# A Nanobody Against a Putative Pterin-4-alpha-carbinolamine Dehydratase

## The target and its site

The target was a putative pterin-4-alpha-carbinolamine dehydratase from Nonomuraea, and the sequence below may be one domain of it. Enzymes of this family help recycle the pterin cofactor used by aromatic amino acid hydroxylases.

Target sequence: MSEWKQEGEEIRRTVTAPDFPTAIRIVDEIAVKAEELNHHPDIDIRWRTLHLTLTTHDAGGLTDLDHQLAAIIDDIARKHGA

The binder was a nanobody, a single antibody domain that usually grips its target through three loops, CDR1, CDR2 and CDR3.

Starting design: QVQLVESGGRLVQTGGSLRLSCAASGDSISNYNVGWFRQAPGKEREFVAAIFRSDGDTYYADSVAGRFTISRDNAKNTVALQMNSLKPEDTAIYYCAALDPGNKEPRYQYWGQGTQVTVSS

Predicted structure:
Amino acid sequence: MSEWKQEGEEIRRTVTAPDFPTAIRIVDEIAVKAEELNHHPDIDIRWRTLHLTLTTHDAGGLTDLDHQLAAIIDDIARKHGA
Amino acid sequence: QVQLVESGGRLVQTGGSLRLSCAASGDSISNYNVGWFRQAPGKEREFVAAIFRSDGDTYYADSVAGRFTISRDNAKNTVALQMNSLKPEDTAIYYCAALDPGNKEPRYQYWGQGTQVTVSS
Repeated sequence: MSEWKQEGEEIRRTVTAPDFPTAIRIVDEIAVKAEELNHHPDIDIRWRTLHLTLTTHDAGGLTDLDHQLAAIIDDIARKHGA
Repeated sequence: QVQLVESGGRLVQTGGSLRLSCAASGDSISNYNVGWFRQAPGKEREFVAAIFRSDGDTYYADSVAGRFTISRDNAKNTVALQMNSLKPEDTAIYYCAALDPGNKEPRYQYWGQGTQVTVSS
């Protein structure tokens, strides 16, 4: 969680990939896991930089899935040199 | 449908090792994404590790990466958490949880009752 900052009822992180194709591969891997969890981050792609936001709207804040996805995203980013 | 029971939690010394087991009944554990979560007194429950149904990929919280290993044994219908190099901050009740990928709810649907792990200094 050290890479994630809480802003109200959301947590946010920035991930900077080595290049744009790697940023897209990170997004693709996140998408697969998010779909299997039925829980998805907001992703804003700026060239090789990703701005990620997690929250659970139905719960009005953060849940186990937000924390799980944050850890998954951190691991995916690390695996790709980000 | 699936029922989960954790076992293996106990008191261990700092630097020690411990293996937790999550036994599934009523359904095959292979049908689920399985996670381990933990909760220390007065703190929010936190993610520890997960193994995905579709590809068997594993993911770990940064605080445990390199020290913990999640694994699945379909023949025994269990998921295990091998915990090495334990630290006092690993002290918590550990929960096994299962998520059915076909379910649309944004929650883990099935939870064990938890097993206590205490790491003494």

Both chains are numbered straight through from their first residue, not by an antibody scheme. The structures were predicted, and every verdict on binding was computed from their interfaces, not measured.

The site lay mostly on two target helices. One offered K33, E36 and L37; the other ran from D58 through D64, L65 and Q68 to I72 and D75. N38 sat in a loop just after the first. The surface was therefore mixed: greasy patches at L37, L65, A71 and I72, ringed by charge.

The starting binder met it with CDR2 over the first helix, where D55 and D57 formed salt bridges with K33. CDR3 reached L37, L65 and Q68. From the framework, F47 lay against Q68 and A71, while R45 paired with D64.

## Aromatic side chains in CDR2 and CDR3

The first design carried F52R + K104Y + Y108R. In the parent, F52 in CDR2 lay against the target's K33, E36, L37 and I72. Y108 in CDR3 rested on L65 and Q68 and hydrogen-bonded to Q68, while K104, also in CDR3, only grazed N38. With these replacements swapped in, the nanobody was predicted to end up a far weaker binder, and the parent was kept. The model could not place the variant reliably, so there were no new contacts to read. A likely reason is that two charged arginines suited the greasy patches less well than aromatic rings.

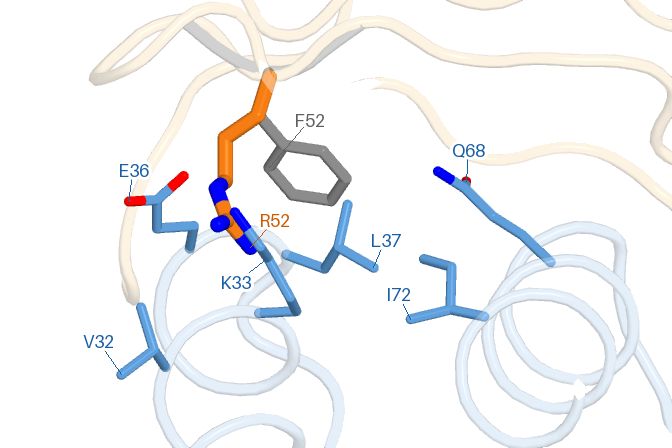
The F52R replacement in orange over the old side chain in gray, laid onto the earlier design's pose, with target residues V32, K33, E36, L37, Q68 and I72 in blue. The close-ups each come from a single predicted structure, whose polar contacts are dashed; the text goes by what most predictions agree on, which may be fewer bonds.

The next design combined N33T + F52G + R107K. The side chain of N33, in CDR1, hydrogen-bonded to the backbone of E36; F52 covered the same helix as before; R107, in CDR3, brushed L65. Carrying these replacements, the binder was expected to attach to the target far less firmly than the parent, which stayed in place. Again no dependable pose emerged. Glycine has no side chain to fill the space that F52 had covered, which may have contributed.

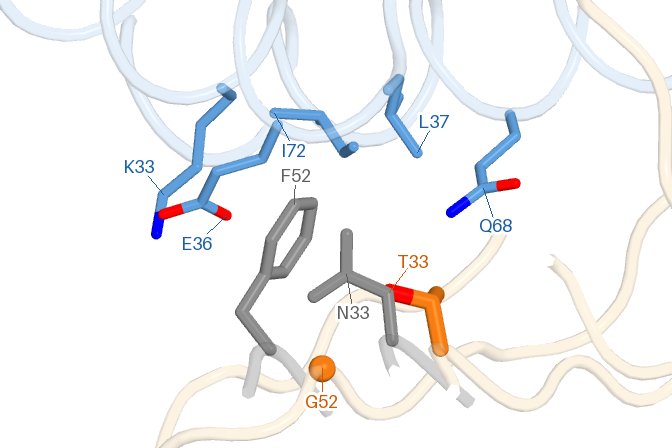
F52G and N33T, with target residues K33, E36, L37, Q68 and I72.

Y59N + D100I + Y108Q came next. Y59, in CDR2, hydrogen-bonded to E29 and lay along K33, I72, D75 and I76. D100, in CDR3, had no lasting contact, and Y108 held L65 and Q68. According to the prediction, this variant bound the target worse than the parent, so it was set aside. N59 hydrogen-bonded to K33 and D75 and still lay against I72 and D75, and I100 skimmed E36, but Q108 lost its hold. Elsewhere, D55 gave up its salt bridge with K33. Glutamine has no ring, so it was probably a poor substitute for tyrosine beside L65.

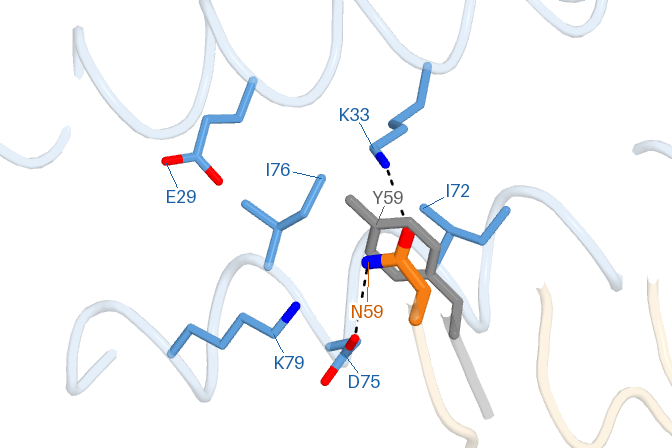
Y59N, with target residues E29, K33, I72, D75, I76 and K79.

A further design tested T58V + L99F + Y108E. T58, in CDR2, touched D75 and K79 only lightly; L99, in CDR3, lay against L37; Y108 kept its place on L65 and Q68. The binder with these replacements was expected to bind the target less avidly than the parent, which was retained. The backbone of V58 hydrogen-bonded to K79, and F99 shifted to L65, but E108 had no lasting contact. A charged side chain without a ring probably replaced tyrosine poorly there, though the three changes could not be separated.

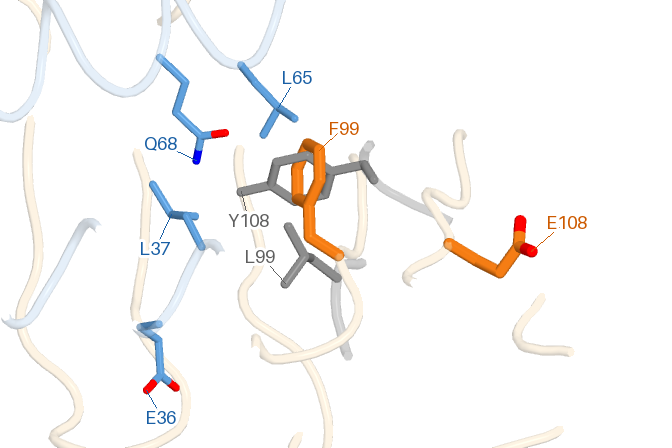
L99F and Y108E, with target residues E36, L37, L65 and Q68.

In F52I + P101Q + P106I, F52 was replaced along with two CDR3 prolines. P101 had skimmed E36, and P106 had touched N38, H39, D58 and L65 in passing. With these swapped in, the nanobody was predicted to end up binding about as well as the parent, and the parent was not replaced. I52 kept only E36 from the old F52 surface. The side chain of Q101 hydrogen-bonded to the backbone of E35 and also lay against E36, while I106 settled on T56, D58 and A59. The new CDR3 contacts may have offset what position 52 gave up.

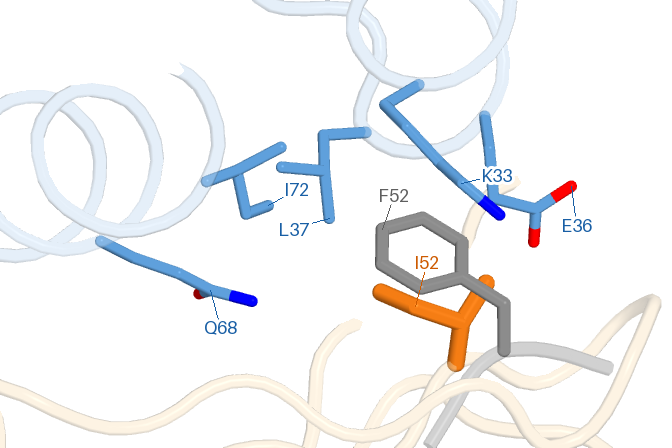
F52I, with target residues K33, E36, L37, Q68 and I72.

## The E36 side of CDR2 and the tip of CDR3

Next came A50L + S54M + N103I. A50, in CDR2, skimmed Q68; S54, in the same loop, hydrogen-bonded to E36; N103, in CDR3, brushed N38. Carrying these replacements, the binder was expected to attach to the target more firmly than the parent, and it became the new parent. L50 now grazed both Q68 and I72, M54 lay against V32 and E36, and I103 found no lasting partner. Nearby, R53 formed a salt bridge with E36 and P101 reached the same residue. Methionine's longer, greasier side chain probably suited V32 better than serine, but the gain belonged to all three changes together.

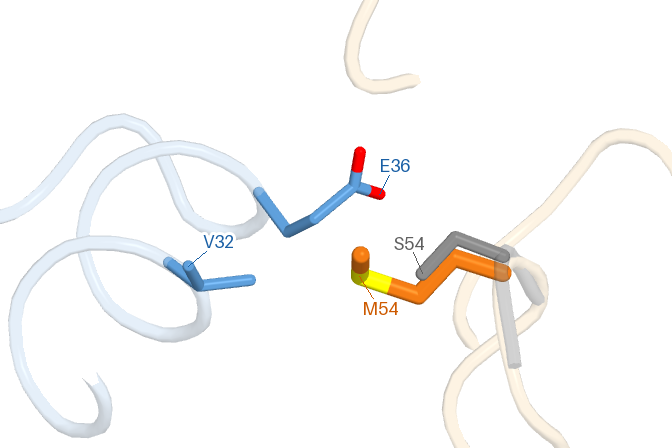
S54M, with target residues V32 and E36.

From this parent, D100H + P101H + E105S altered a stretch of CDR3. D100 grazed N38, P101 lay against E36 while its backbone hydrogen-bonded to N38, and E105 lightly touched L37 and N38. According to the prediction, the variant bound the target worse than the parent, which remained. H100 touched nothing lastingly, H101 only skimmed E36, and S105 made light contact with L37, N38 and L65. Losing the hold at position 101 probably mattered, although no single change was isolated.

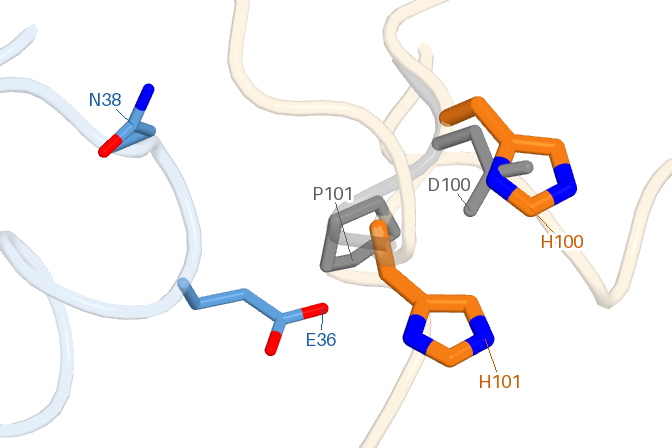
P101H and D100H, with target residues E36 and N38.

I103K + K104R + Y108H followed. I103 had no lasting target contact, K104 brushed N38, and Y108 sat on L65 and Q68 with its hydrogen bond to Q68. The binder with these replacements was expected to bind the target far less avidly than the parent, and was not carried forward. The backbone of K103 hydrogen-bonded to N38 and R104 still brushed that residue, but H108 lost its contact. N33 and R53 also let go of E36. Histidine's ring is smaller and more polar than tyrosine's, and probably filled the place less well.

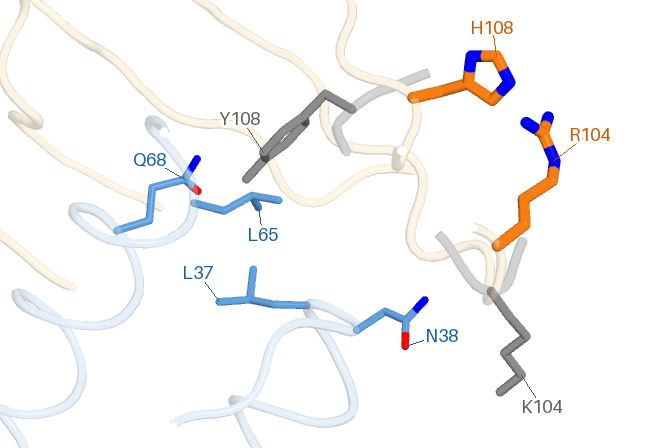
Y108H and K104R, with target residues L37, N38, L65 and Q68.

The following design held F52L + L99V + K104R. F52 still covered K33, E36, L37 and I72, L99 lay on L37, and K104 brushed N38. With these swapped in, the nanobody was predicted to end up binding much like the parent, which was kept. L52 retained only E36 and V99 had no lasting contact, yet R104 formed a salt bridge with D58 and L50 settled against Q68. That new charge pair may have helped to balance the losses.

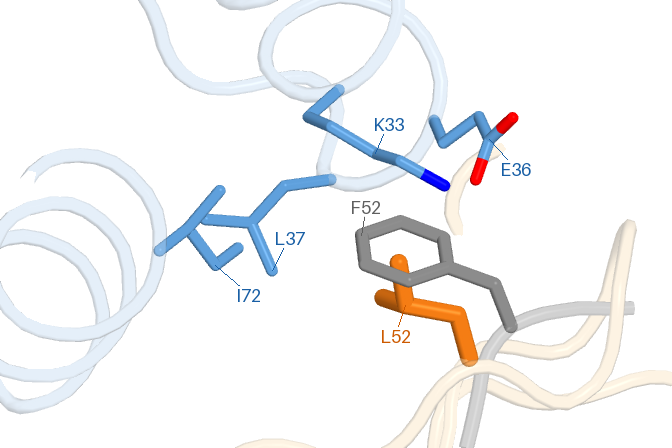
F52L, with target residues K33, E36, L37 and I72.

## Positions 59, 99 and 54

Y59N returned in Y59N + L99I + P106V. Y59 now lay against K33, I72 and D75, L99 against L37, and P106 against H39. Carrying these replacements, the binder was expected to attach to the target far less firmly than the parent, which stayed. N59 lay against A71 and I72, and its side chain hydrogen-bonded to D75 and to the backbone of A71. I99 and V106 kept their old neighbors, while P101 lost its backbone hydrogen bond to N38. Asparagine is smaller than tyrosine and has no ring, which may have hurt, but the contacts did not explain so large a drop.

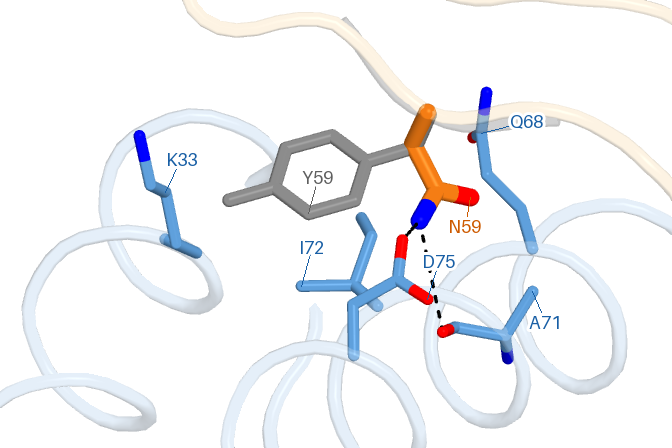
Y59N, with target residues K33, Q68, A71, I72 and D75.

M54S + D100S + E105K put the starting serine back at position 54. M54 had lain against V32 and E36, D100 had grazed N38, and E105 had touched L37 and N38 lightly. According to the prediction, the variant bound the target worse than the parent, so nothing changed hands. S54 hydrogen-bonded to E36 through both side chain and backbone, S100 made no lasting contact, and K105 skimmed D58. P101 lost its hold on both E36 and N38. Short, polar serine probably could not replace methionine's cover of V32.

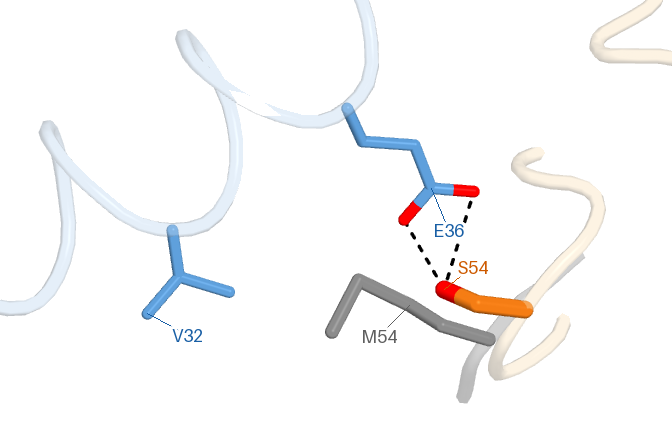
M54S, with target residues V32 and E36.

L99W + K104Q + P106V came after that. L99 rested on L37, K104 brushed N38, and P106 lay against H39. The binder with these replacements was expected to bind the target far less avidly than the parent, which was retained. No trustworthy pose was obtained. Tryptophan is much bulkier than leucine and may not have fitted beside L37.

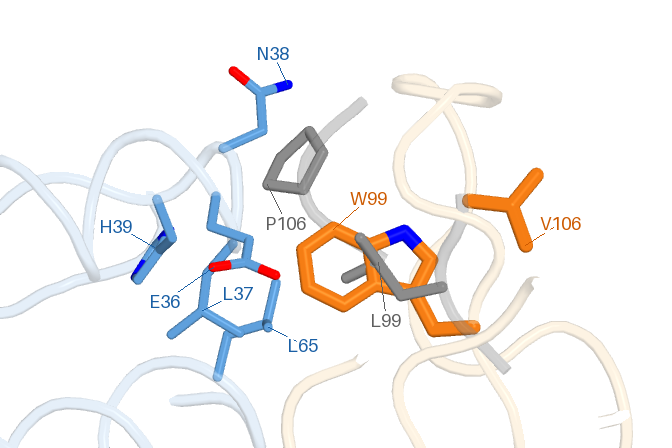
L99W and P106V, with target residues E36, L37, N38, H39 and L65.

S28T + M54S + D100S repeated two earlier changes in new company. S28, in CDR1, had no lasting target contact; M54 covered V32 and E36; D100 grazed N38. With these swapped in, the nanobody was predicted to end up a weaker binder, and the parent held. S54 again hydrogen-bonded to E36 through side chain and backbone, while T28 and S100 touched nothing lastingly. P101 again lost E36 and N38. Serine's short side chain at 54 was again a likely contributor, though D100S was present both times.

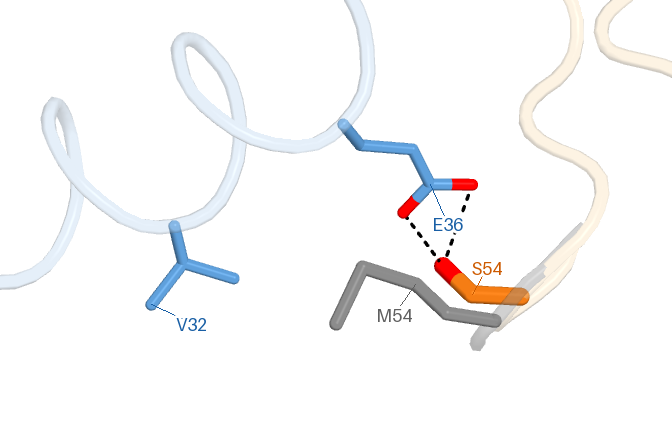
M54S, with target residues V32 and E36.

## Charge along CDR2

F52R + R53H + R107Y brought arginine back to position 52. F52 covered K33, E36, L37 and I72, R53 formed a salt bridge with E36, and R107 brushed L65. Carrying these replacements, the binder was expected to attach to the target far less firmly than the parent, which was kept. The model found no dependable pose. Arginine at 52 may have brought an unwelcome positive charge close to K33.

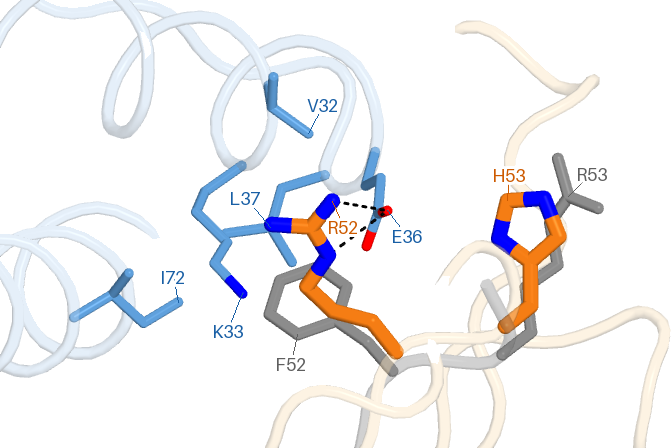
F52R and R53H, with target residues V32, K33, E36, L37 and I72.

L50A + I103N + E105K restored two starting residues. L50 grazed Q68 and I72, I103 had no lasting contact, and E105 touched L37 and N38 lightly. According to the prediction, the variant bound the target worse than the parent, and it was dropped. A50 skimmed only Q68, the backbone of N103 hydrogen-bonded to N38, and K105 kept its light touch on L37 and N38. Alanine's smaller surface may have cost something, but the contacts did not clearly explain the result.

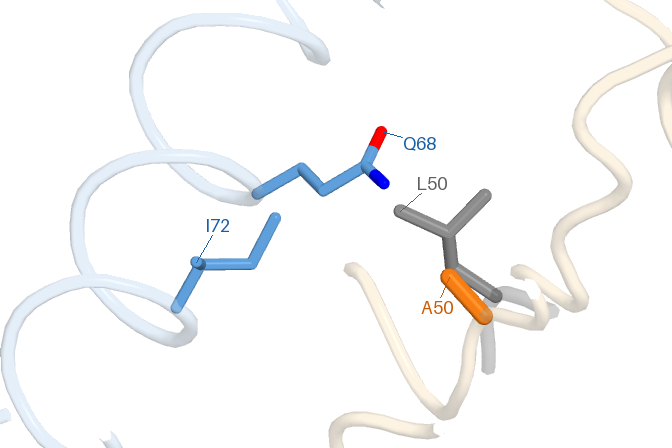
L50A, with target residues Q68 and I72.

The next design joined F52L + R53E + D100H. F52 covered K33, E36, L37 and I72, R53 was paired with E36, and D100 grazed N38. The binder with these replacements was expected to bind the target more avidly than the parent, and it took the parent's place. L52 kept only E36, while E53 and H100 had no lasting contact. N33 lost its hydrogen bond to E36, and L99 left L37. In return, L50 settled against Q68 and F47 against H67. That added cover may have helped, but the contacts did not fully account for the gain.

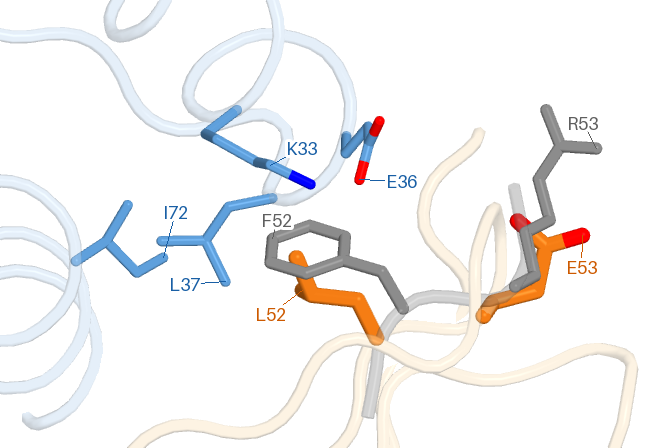
F52L and R53E, with target residues K33, E36, L37 and I72.

D55G + D57N + L99T then changed both CDR2 aspartates. D55 and D57 each formed a salt bridge with K33, though D55 also sat near the like-charged E36; L99 now lay against L65. With these swapped in, the nanobody was predicted to end up a far weaker binder, and the parent stayed. No reliable pose was found. Removing both negative charges facing K33 was a likely cause, though L99T was changed too.

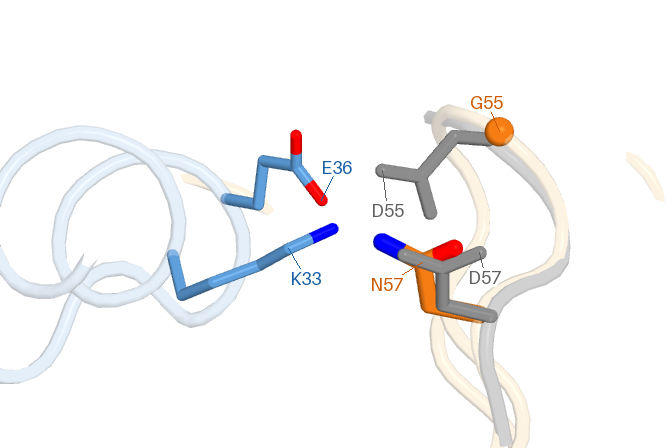
D55G and D57N laid onto the earlier design's pose, with target residues K33 and E36.

Y59F + P101A + E105D followed. Y59 lay against I72 and D75, the backbone of P101 hydrogen-bonded to N38, and E105 grazed L65. Carrying these replacements, the binder was expected to attach to the target far less firmly than the parent, which was kept. F59 covered K33, I72 and D75, but A101 and D105 had no lasting contact, and P106 lost its backbone hydrogen bond to T63. With position 59 still covered, the loosened CDR3 was the likelier problem.

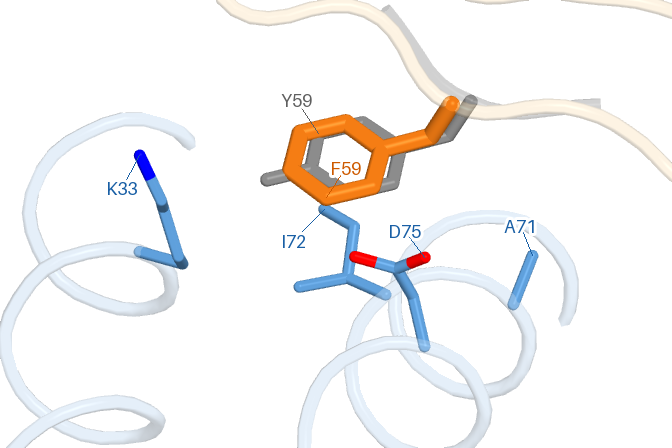
Y59F, with target residues K33, A71, I72 and D75.

## The assembled interface

The best design of the series was the last parent, which differed from the start by A50L + F52L + R53E + S54M + D100H + N103I. It was predicted to bind far more avidly than the starting design.

Final design: QVQLVESGGRLVQTGGSLRLSCAASGDSISNYNVGWFRQAPGKEREFVALILEMDGDTYYADSVAGRFTISRDNAKNTVALQMNSLKPEDTAIYYCAALHPGIKEPRYQYWGQGTQVTVSS

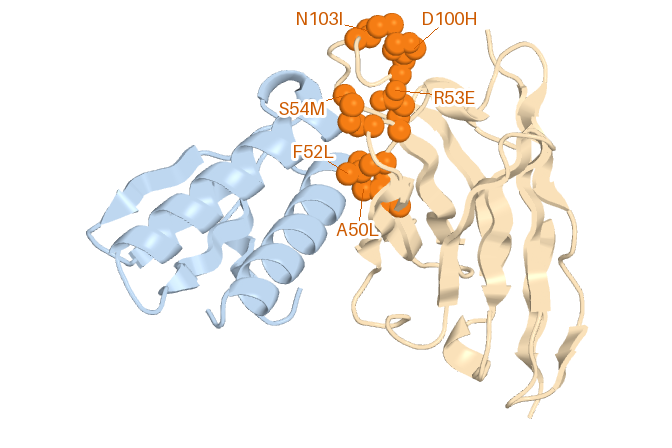
The whole final complex, with the target in pale blue, the binder in pale orange, and the side chains that differ from the start as orange spheres.

## What this target wants from a binder

The predictions favored a tyrosine at 108, resting on L65 and hydrogen-bonded to Q68. Arginine, glutamine, glutamate and histidine there all appeared in weaker designs, always alongside other changes. Tyrosine at 59, along I72 and D75, also looked worth keeping; asparagine and phenylalanine appeared only in weaker designs.

Facing K33, the predictions favored the negative charges of D55 and D57, though they were removed only together and with a third change. Near E36, position 52 accepted leucine or isoleucine, while arginine and glycine were best avoided. Methionine at 54 and leucine at 50 were favored over serine and alanine, again only as parts of combinations.

In CDR3, the backbone link from position 101 to N38 seemed worth protecting. Proline suited it, glutamine was tolerated in one combination, and histidine and alanine accompanied losses. At 99, valine was tolerated, whereas tryptophan and threonine appeared in much weaker designs. Position 100 gave no clear rule, since histidine occurred in both a weaker and a stronger design.

The framework residues F37, R45 and F47 touched the second helix throughout the final interface but were never replaced, so their importance remained untested. Overall, the predictions favored a tyrosine over L65 and Q68, acids facing K33, and modest greasy side chains beside E36, with bulky, bare or positively charged replacements avoided where those side chains sat.